Client: The target is an archaeal citrate lyase acyl carrier protein (ACP), with this sequence: MTERRLKREGVAGTYEREDCIVKLSPAEPGSGIKIEIEGKSRDVFRDEVFRLLEETLKGMGIEDAKVWSKGASPLNFTIIARTKAAAIKGGAFE

The starting nanobody, numbered sequentially rather than by an antibody scheme, is: QVQLQESGGGLVQPGGSLRLSCAASGSPVSEMNLGWYRQDPGKGRELVALIFGGDPPNYAGSVKGRFTISRDNAKNTVYLEMSSLKPEDTAVYYCNAVIDTRSGGTEEFWGQGTQVTVSS

Computed backbone of the complex, before any changes:
């Protein structure tokens, strides 16, 4: 698989109902994916949101990233969509 | 089960245009997270364009301004309009869909791909 790297901060999504904000930032090679989740879904579905963010980034070939997310009960495919959009905006496919 | 079928690929000269189509069945495209990817031999798939909900589409930097993703919910089809094609756009193009399942998980589907070749 081709390894992709974030070149800049990328942000997608909103804090509207059933949406989330995903912010991706470059990280040191080898640091892995470090995730911080805030907002209403934080305490109830935290592990599932972590998994979706991490799996989506790894599926795109991104192994090192800083991730911040805040959601208002986001749907799973919305989390995936916002993560992909943030990765594009963060320059991973330049 | 969701099925995706790409079409519209072919051989085109540099500067030319193509329209790729991805016909979906098994679920409405309005309920999908949709994208186009492309792949060179021996490399991983590269995200090209995304369309989701009512948001503006997102494009890889290498295709922005030249490619347009859209969907037609009535035909259950997603499109990639490609213009100003370059030799480096040569690849197999894949349609991708992600849906939420009734069980609370997600499922991802890929088409079989359609070849685009840009050559003199």
């Amino acid at each position: 698989m081709t390894e992709r790297r974030l070149k800049r901060e990328g942000v997608a999504g909103t804090y509207e109902r059933e949406d989330c904000i995903v912010k991706l930032s470059p990280a040191e090679p080898g640091s892995g994916i470090k995730i911080e989740i805030e907002g209403k879904s934080r305490d109830v579905f935290r592990d599932e949101v972590f998994r979706l963010l991490e799996e989506t980034l790894k599926g795109m070939g991104i192994e090192d990233a800083k991730v911040w997310s805040k959601g208002a009960s986001p749907l799973n495919f919305t989390i995936i969509a916002r993560t992909k959009a943030a990765a594009i905006k963060g320059g991973a496919f330049e | 089960q969701v099925q995706l079928q790409e079409s519209g690929g072919g051989l085109v000269q540099p500067g030319g245009s193509l329209r790729l189509s991805c016909a979906a069945s098994g679920s409405p495209v309005s309920e999908m997270n949709l994208g186009w990817y492309r792949q060179d031999p021996g490399k991983g798939r590269e995200l090209v364009a995304l369309i989701f909900g009512g948001d503006p589409p997102n494009y890889a930097g290498s295709v922005k301004g030249r490619f347009t993703i859209s969907r037609d919910n009535a035909k259950n089809t997603v499109y990639l309009e490609m213009s100003s094609l370059k030799p480096e756009d040569t690849a197999v193009y894949y349609c991708n869909a992600v849906i939420d399942t009734r069980s609370g998980g997600t499922e991802e589907f890929w088409g079989q791909g359609t070849q685009v070749t840009v050559s003199s």

Where do they meet?

Consultant: Mainly along the target's helical stretch from N76 to K89, with R4 and F93 in its loops. The binder uses all three CDRs and part of its framework. Every structure and binding outcome here comes from computation, not experiment.

Client: The first round is F52D+I99T. Binder F52, in CDR2, rests against target F77, T78 and A81, while I99, in CDR3, only grazes F77. Would this hurt the binder's grip?

Consultant: Yes, predicted binding is far weaker, with no reliable docking. Replacing an aromatic ring with a charge on a largely nonpolar patch is a plausible cause, though I99T may contribute.

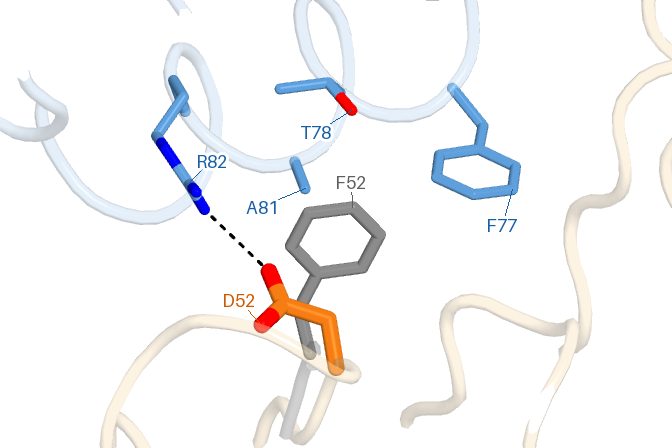
F52D beside target F77, T78, A81 and R82, with the old side chain gray, the new one orange and target residues blue. Throughout, dashed lines are the polar contacts of just the one model drawn; the discussion ignores those that don't recur across predictions.

Client: Take L50A+I99V. In CDR2, L50 lies against target K84 and I88, and I99 skims F77. Does the pair compromise binding relative to the incumbent?

Consultant: Yes, severely in the prediction, which settles on no convincing complex. Alanine may leave a hollow where leucine meets the helix, but the changes aren't separated.

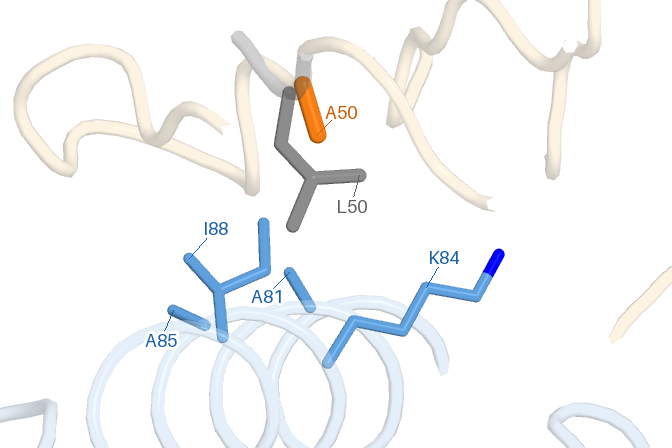
L50A overlaid on the earlier pose, with target A81, K84, A85 and I88.

Client: L50V+Y59R alters that leucine again, plus CDR2's Y59, which brushes target I88. Predict the direction of affinity.

Consultant: Sharply downward, the prediction says, and the binder's placement is uncertain. Valine may lack the reach, or arginine may be repelled by this lysine-rich stretch.

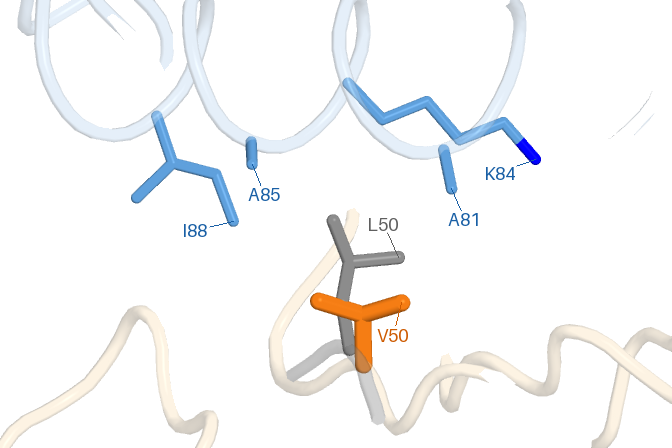
L50V overlaid on the earlier pose, with target A81, K84, A85 and I88.

Client: How does I99R alone, at that marginal contact with target F77, alter recognition?

Consultant: Predicted recognition improves, so this becomes the incumbent. Arginine still only grazes F77. Binder D100 gains a hydrogen bond to the target's N76 backbone and L47 reaches target K84, while L50 loses target I88. The benefit may be indirect, through the way CDR3 sits.

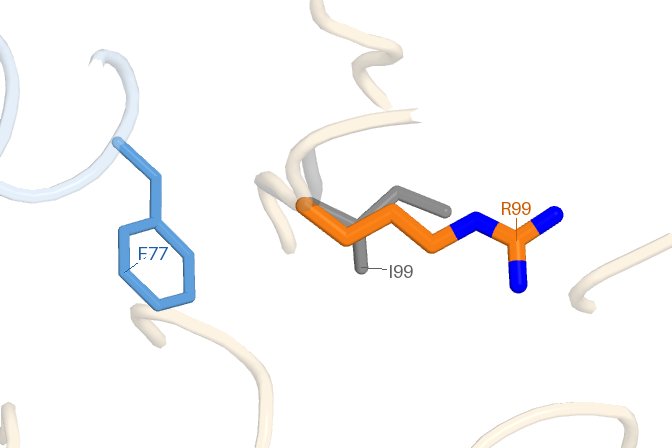
I99R beside target F77.

Client: Binder L50 now touches target K84 and A85. Would L50Q loosen the grip?

Consultant: Yes, binding is expected to weaken. Glutamine contacts target A81 and hydrogen-bonds to its backbone, but binder N33 loses its bond to target F77's backbone, and N58 leaves target I88. Leucine's nonpolar fit seems worth more than the new bond.

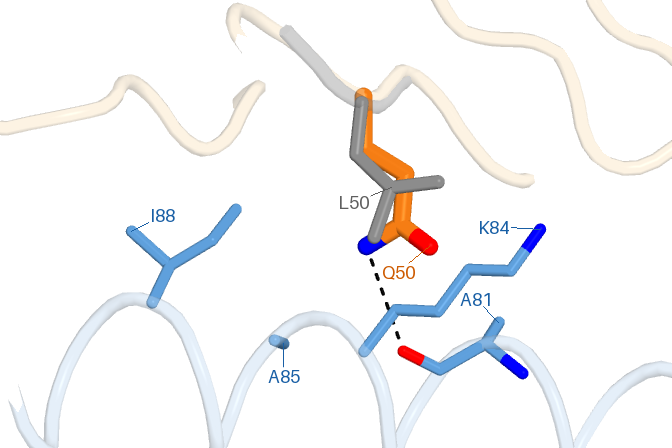
L50Q among target A81, K84, A85 and I88.

Client: Next is D55G+G104R. CDR2's D55 forms a salt bridge with target R82, and the backbone of CDR3's G104 hydrogen-bonds to target N76. Is binding compromised?

Consultant: Yes, it's predicted to be weaker. Arginine keeps the backbone bond, touches target F45 and pairs with target E48. But glycine at 55 makes no lasting contact, and binder N96 loses a hydrogen bond to target K84. The new bridge apparently doesn't repay those losses.

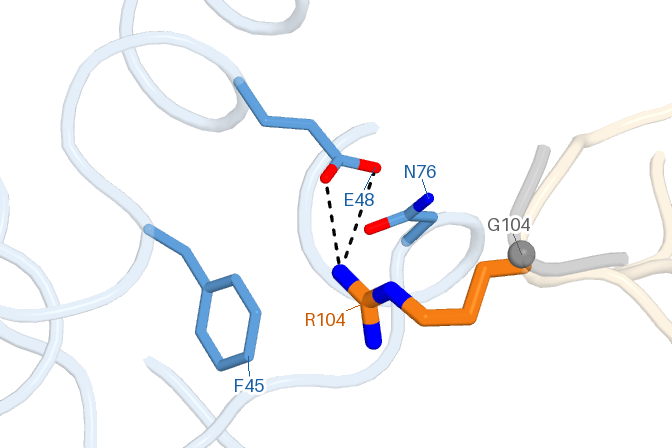
G104R with target F45, E48 and N76.

Client: In L50Q+D100T, the leucine touches target K84 and A85, while CDR3's D100 nestles against target N76 and F77 and hydrogen-bonds to both backbones. Which way does affinity move?

Consultant: Predicted affinity falls steeply, and no dependable binding mode emerges. L50Q alone is milder, so D100T probably adds damage. Aspartate is well suited to accepting backbone hydrogen bonds at the start of a helix.

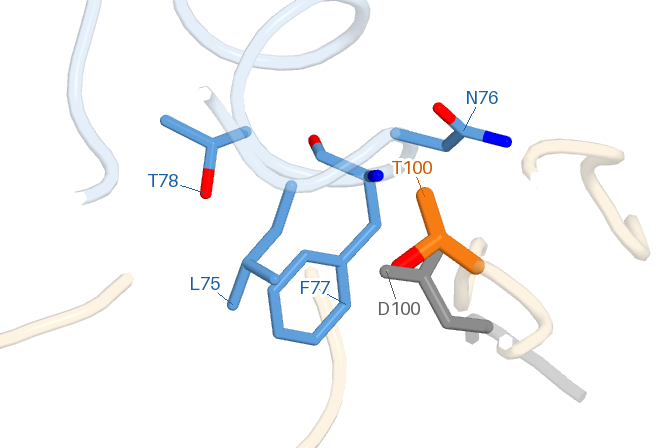
D100T overlaid on the earlier pose, with target L75, N76, F77 and T78.

Client: Consider N33L+V98I. CDR1's N33 bonds to the target's F77 backbone and touches A81. CDR3's V98 skims target F77, I80 and K84. What happens to recognition?

Consultant: It improves greatly in the prediction, and both changes join the incumbent. L33 sits against target I80 and A81, and I98 also meets I80. Covering that nonpolar patch probably outweighs the lost hydrogen bond and a few lost contacts along the helix, though the credit can't be divided.

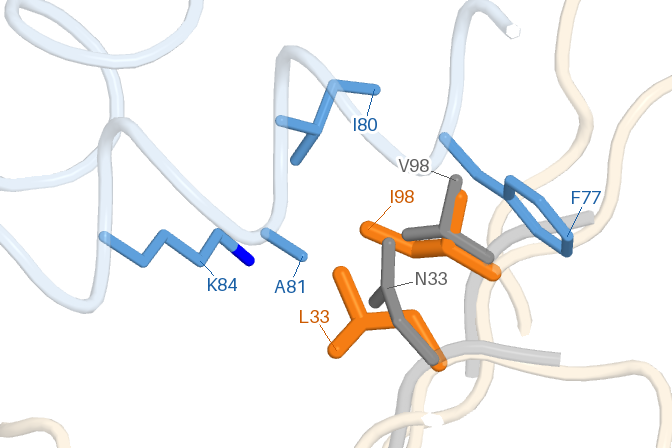
N33L and V98I with target F77, I80, A81 and K84.

Client: I98V+D100G changes the isoleucine on target I80 and the aspartate bonded to target N76 and F77. Would the grip suffer?

Consultant: Yes, computed binding is much weaker. Valine returns to glancing contacts, and glycine merely brushes F77, with both hydrogen bonds gone. Either loss could matter.

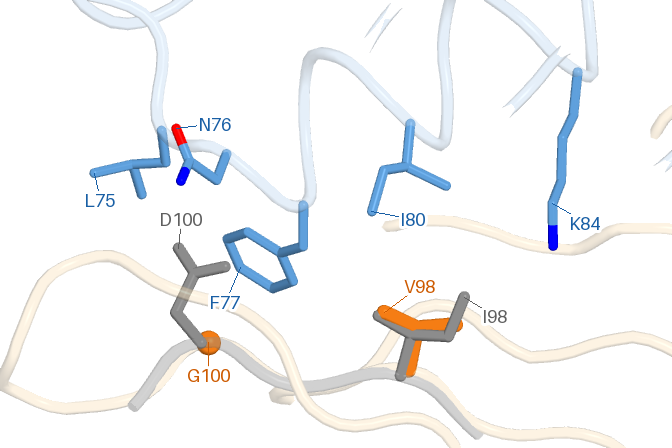
D100G and I98V with target L75, N76, F77, I80 and K84.

Client: E31R+R99T alters a CDR1 and a CDR3 residue, each at the fringe of target F77. Does it compromise binding?

Consultant: Yes, the model has it weakening. Both replacements stay at the fringe, and binder D100 lies less closely against target N76. Losing R99 may undo its earlier benefit, but the contacts explain little.

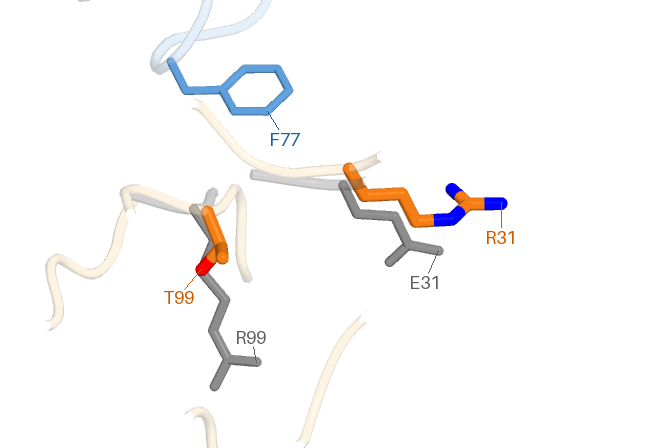
E31R and R99T near target F77.

Client: With L33Y+D100N, the leucine covers target I80 and A81, and the aspartate holds target N76 and F77. Does affinity rise, fall or stay?

Consultant: It likely falls a long way, with no trustworthy complex predicted. Tyrosine may be too bulky against the helix, and asparagine gives up a charge, but this round can't distinguish them.

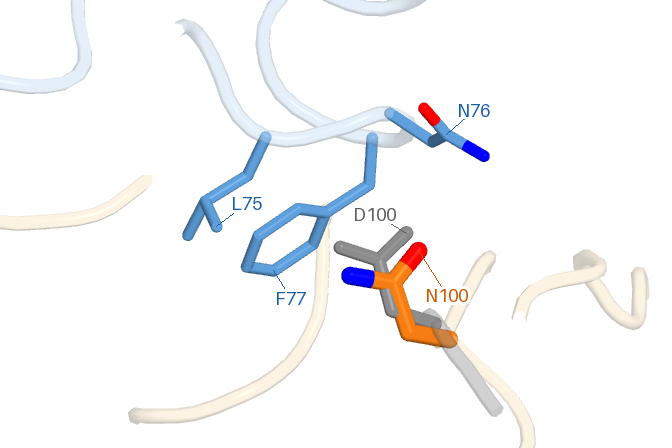
D100N with target L75, N76 and F77.

Client: N58E+D100N pairs the same aspartate change with one at CDR2's N58, which touches target A85. How does recognition respond?

Consultant: Predicted recognition is about unchanged, so the incumbent stays. E58 keeps A85 and adds a salt bridge to target K89, while N100 holds target F77 but lets go of N76. Gain and loss may cancel. Asparagine being tolerable here also casts suspicion on L33Y in the previous round.

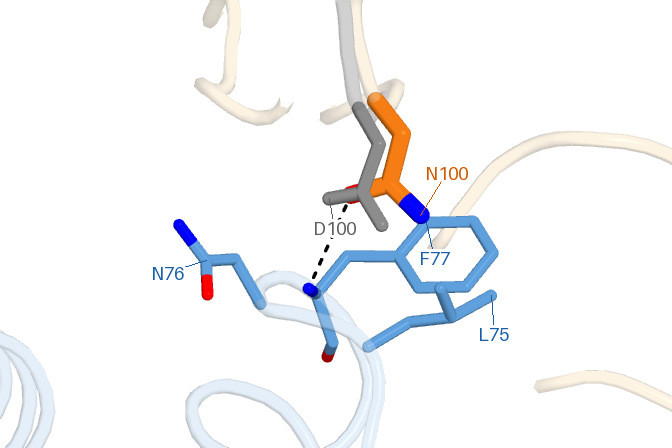
D100N beside target L75, N76 and F77, in the variant carrying N58E.

Client: CDR3's G105 makes only slight contact with target N76. Would G105A hurt the grip?

Consultant: No, predicted binding holds about steady, and the change isn't kept. Alanine is just as peripheral, though binder N58 regains target I88. The methyl group seems to have little to do.

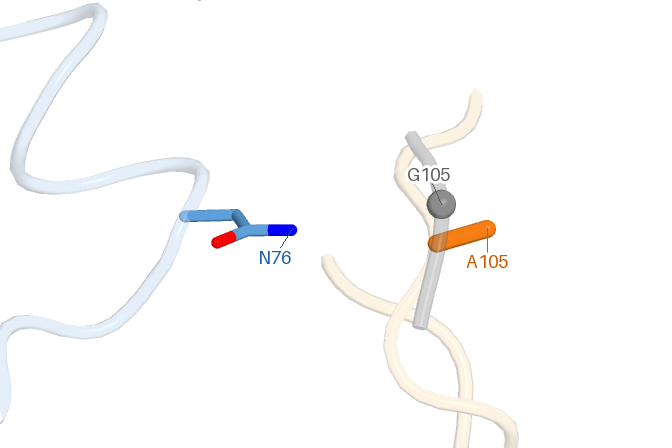
G105A near target N76.

Client: In L50V+N58W, the old residues touch target K84 and A85 respectively. Is binding compromised?

Consultant: Yes, heavily, according to the model, which can't place the binder with confidence. Tryptophan may crowd the helix, and this is the second large predicted drop involving valine at 50.

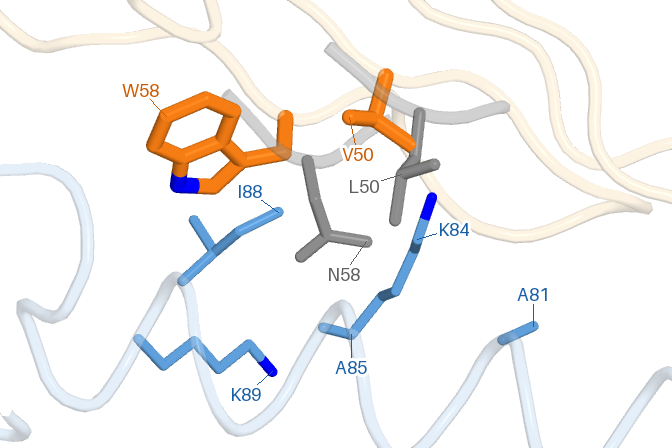
N58W and L50V with target A81, K84, A85, I88 and K89.

Client: L33G+D100S replaces the leucine on target I80 and A81 and the aspartate on target N76 and F77. Predict the shift in affinity.

Consultant: Far downward is the expectation, with no credible docking. Glycine offers no side chain to cover the patch, and serine may be too short to bond with both backbones.

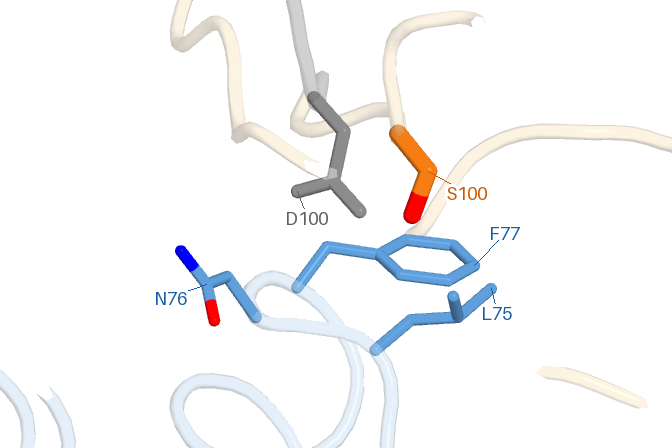
D100S with target L75, N76 and F77.

Client: N96, at the base of CDR3, is in faint contact with target K84. How does N96R alter recognition?

Consultant: Modelled recognition worsens greatly, and no clear binding mode survives. A long, positive side chain probably crowds and repels that lysine. Even a light contact can leave little room for change.

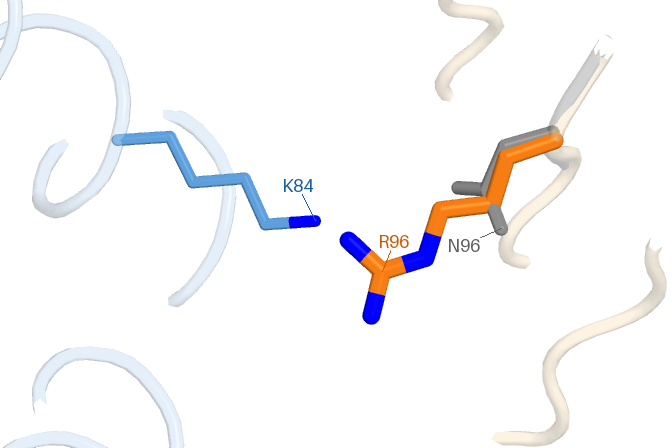
N96R overlaid on the earlier pose, with target K84.

Client: D55L+R99E changes the aspartate paired with target R82 and the arginine skimming target F77. Would that weaken the hold?

Consultant: Yes, by a large predicted margin. Leucine only brushes R82, glutamate finds no steady partner, and binder G61 loses its backbone bond to target F93. Both the broken salt bridge and the charge reversal at 99 are plausible causes.

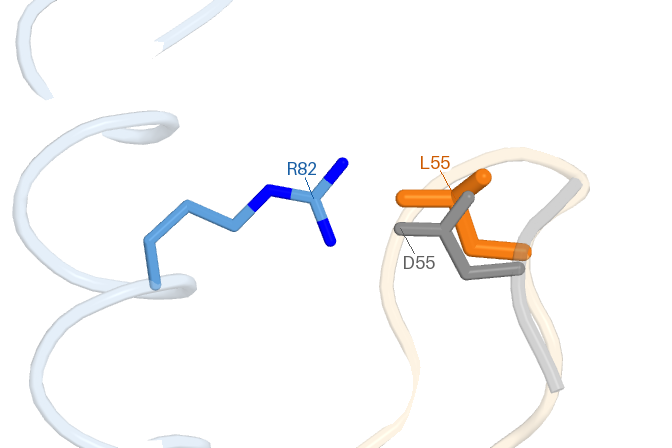
D55L beside target R82.

Client: G53L+N58E is all in CDR2. G53 has no stable target contact, and N58 touches target A85. Does it compromise binding?

Consultant: No, it's a predicted improvement and the new incumbent. L53 reaches target F77, while E58 keeps A85 and bridges to target K89, this time with binder D100 intact. Both the extra nonpolar contact and the charge pair could help, and neither is tested alone.

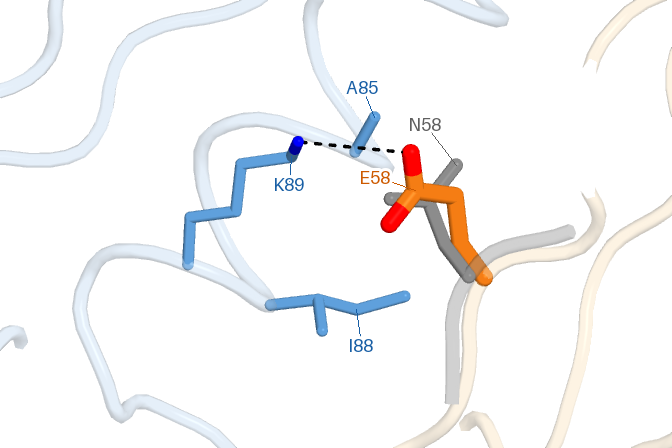
N58E with target A85, I88 and K89.

Client: L33V changes the leucine lying on target I80 and A81. Which way does affinity go?

Consultant: Downward, in the prediction. Valine touches target F77 and A81 but misses I80. Some contacts with target K84 and A85 return, yet binder L53 loses F77, E46 loses its salt bridge to target R4, and G61 its bond to target F93. The shorter side chain seems to shift how the binder sits.

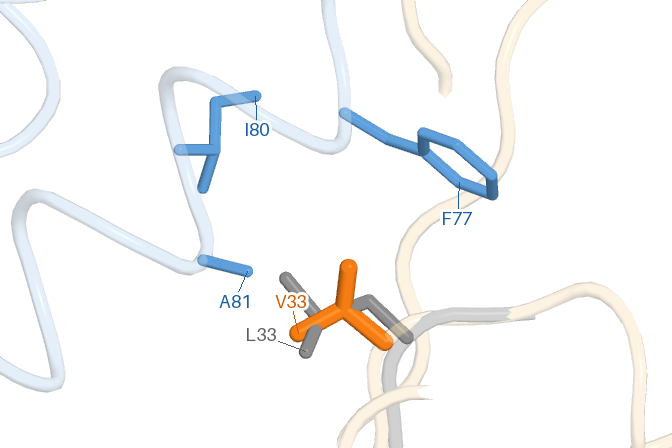
L33V with target F77, I80 and A81.

Client: Which design comes out best overall?

Consultant: The one carrying N33L+G53L+N58E+V98I+I99R, with a confidently modelled interface and far better predicted binding than the start. Its sequence is: QVQLQESGGGLVQPGGSLRLSCAASGSPVSEMLLGWYRQDPGKGRELVALIFLGDPPEYAGSVKGRFTISRDNAKNTVYLEMSSLKPEDTAVYYCNAIRDTRSGGTEEFWGQGTQVTVSS

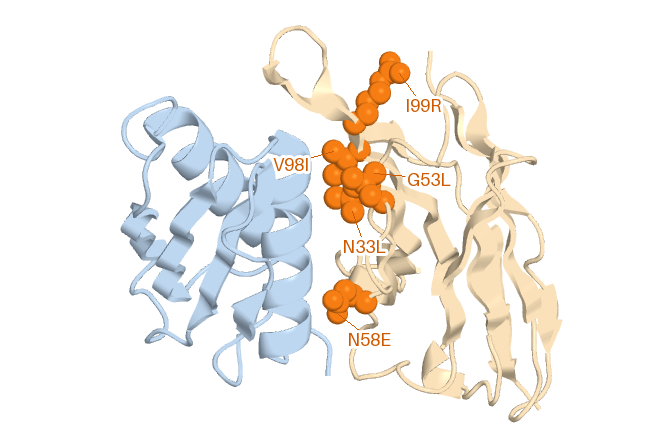
The final complex, with the target pale blue, the binder pale orange and side chains that differ from the start as orange spheres.

Client: So what does this target want from a binder?

Consultant: The predictions favor nonpolar cover over target F77, I80 and A81, supplied by binder L33, F52, L53 and I98, with L50 against target K84. Around that, they favor acidic side chains: binder D55 for target R82, E58 for K89, E46 for R4, and D100 for the backbone of N76 and F77. Arginine is preferred at binder 99, for unclear reasons.

The framework contributes too, with Y37 bonding to target K84, L47 meeting target I88 and F93, and G61 and S62 bonding to F93's backbone, although no round changes these.

The clearest things to avoid, from single changes, are valine at binder 33, glutamine at 50 and arginine at 96. Paired changes also argue, less cleanly, against shrinking L50, putting tyrosine or glycine at 33, or giving up F52, D55 or D100, though asparagine at 100 is tolerated alongside E58.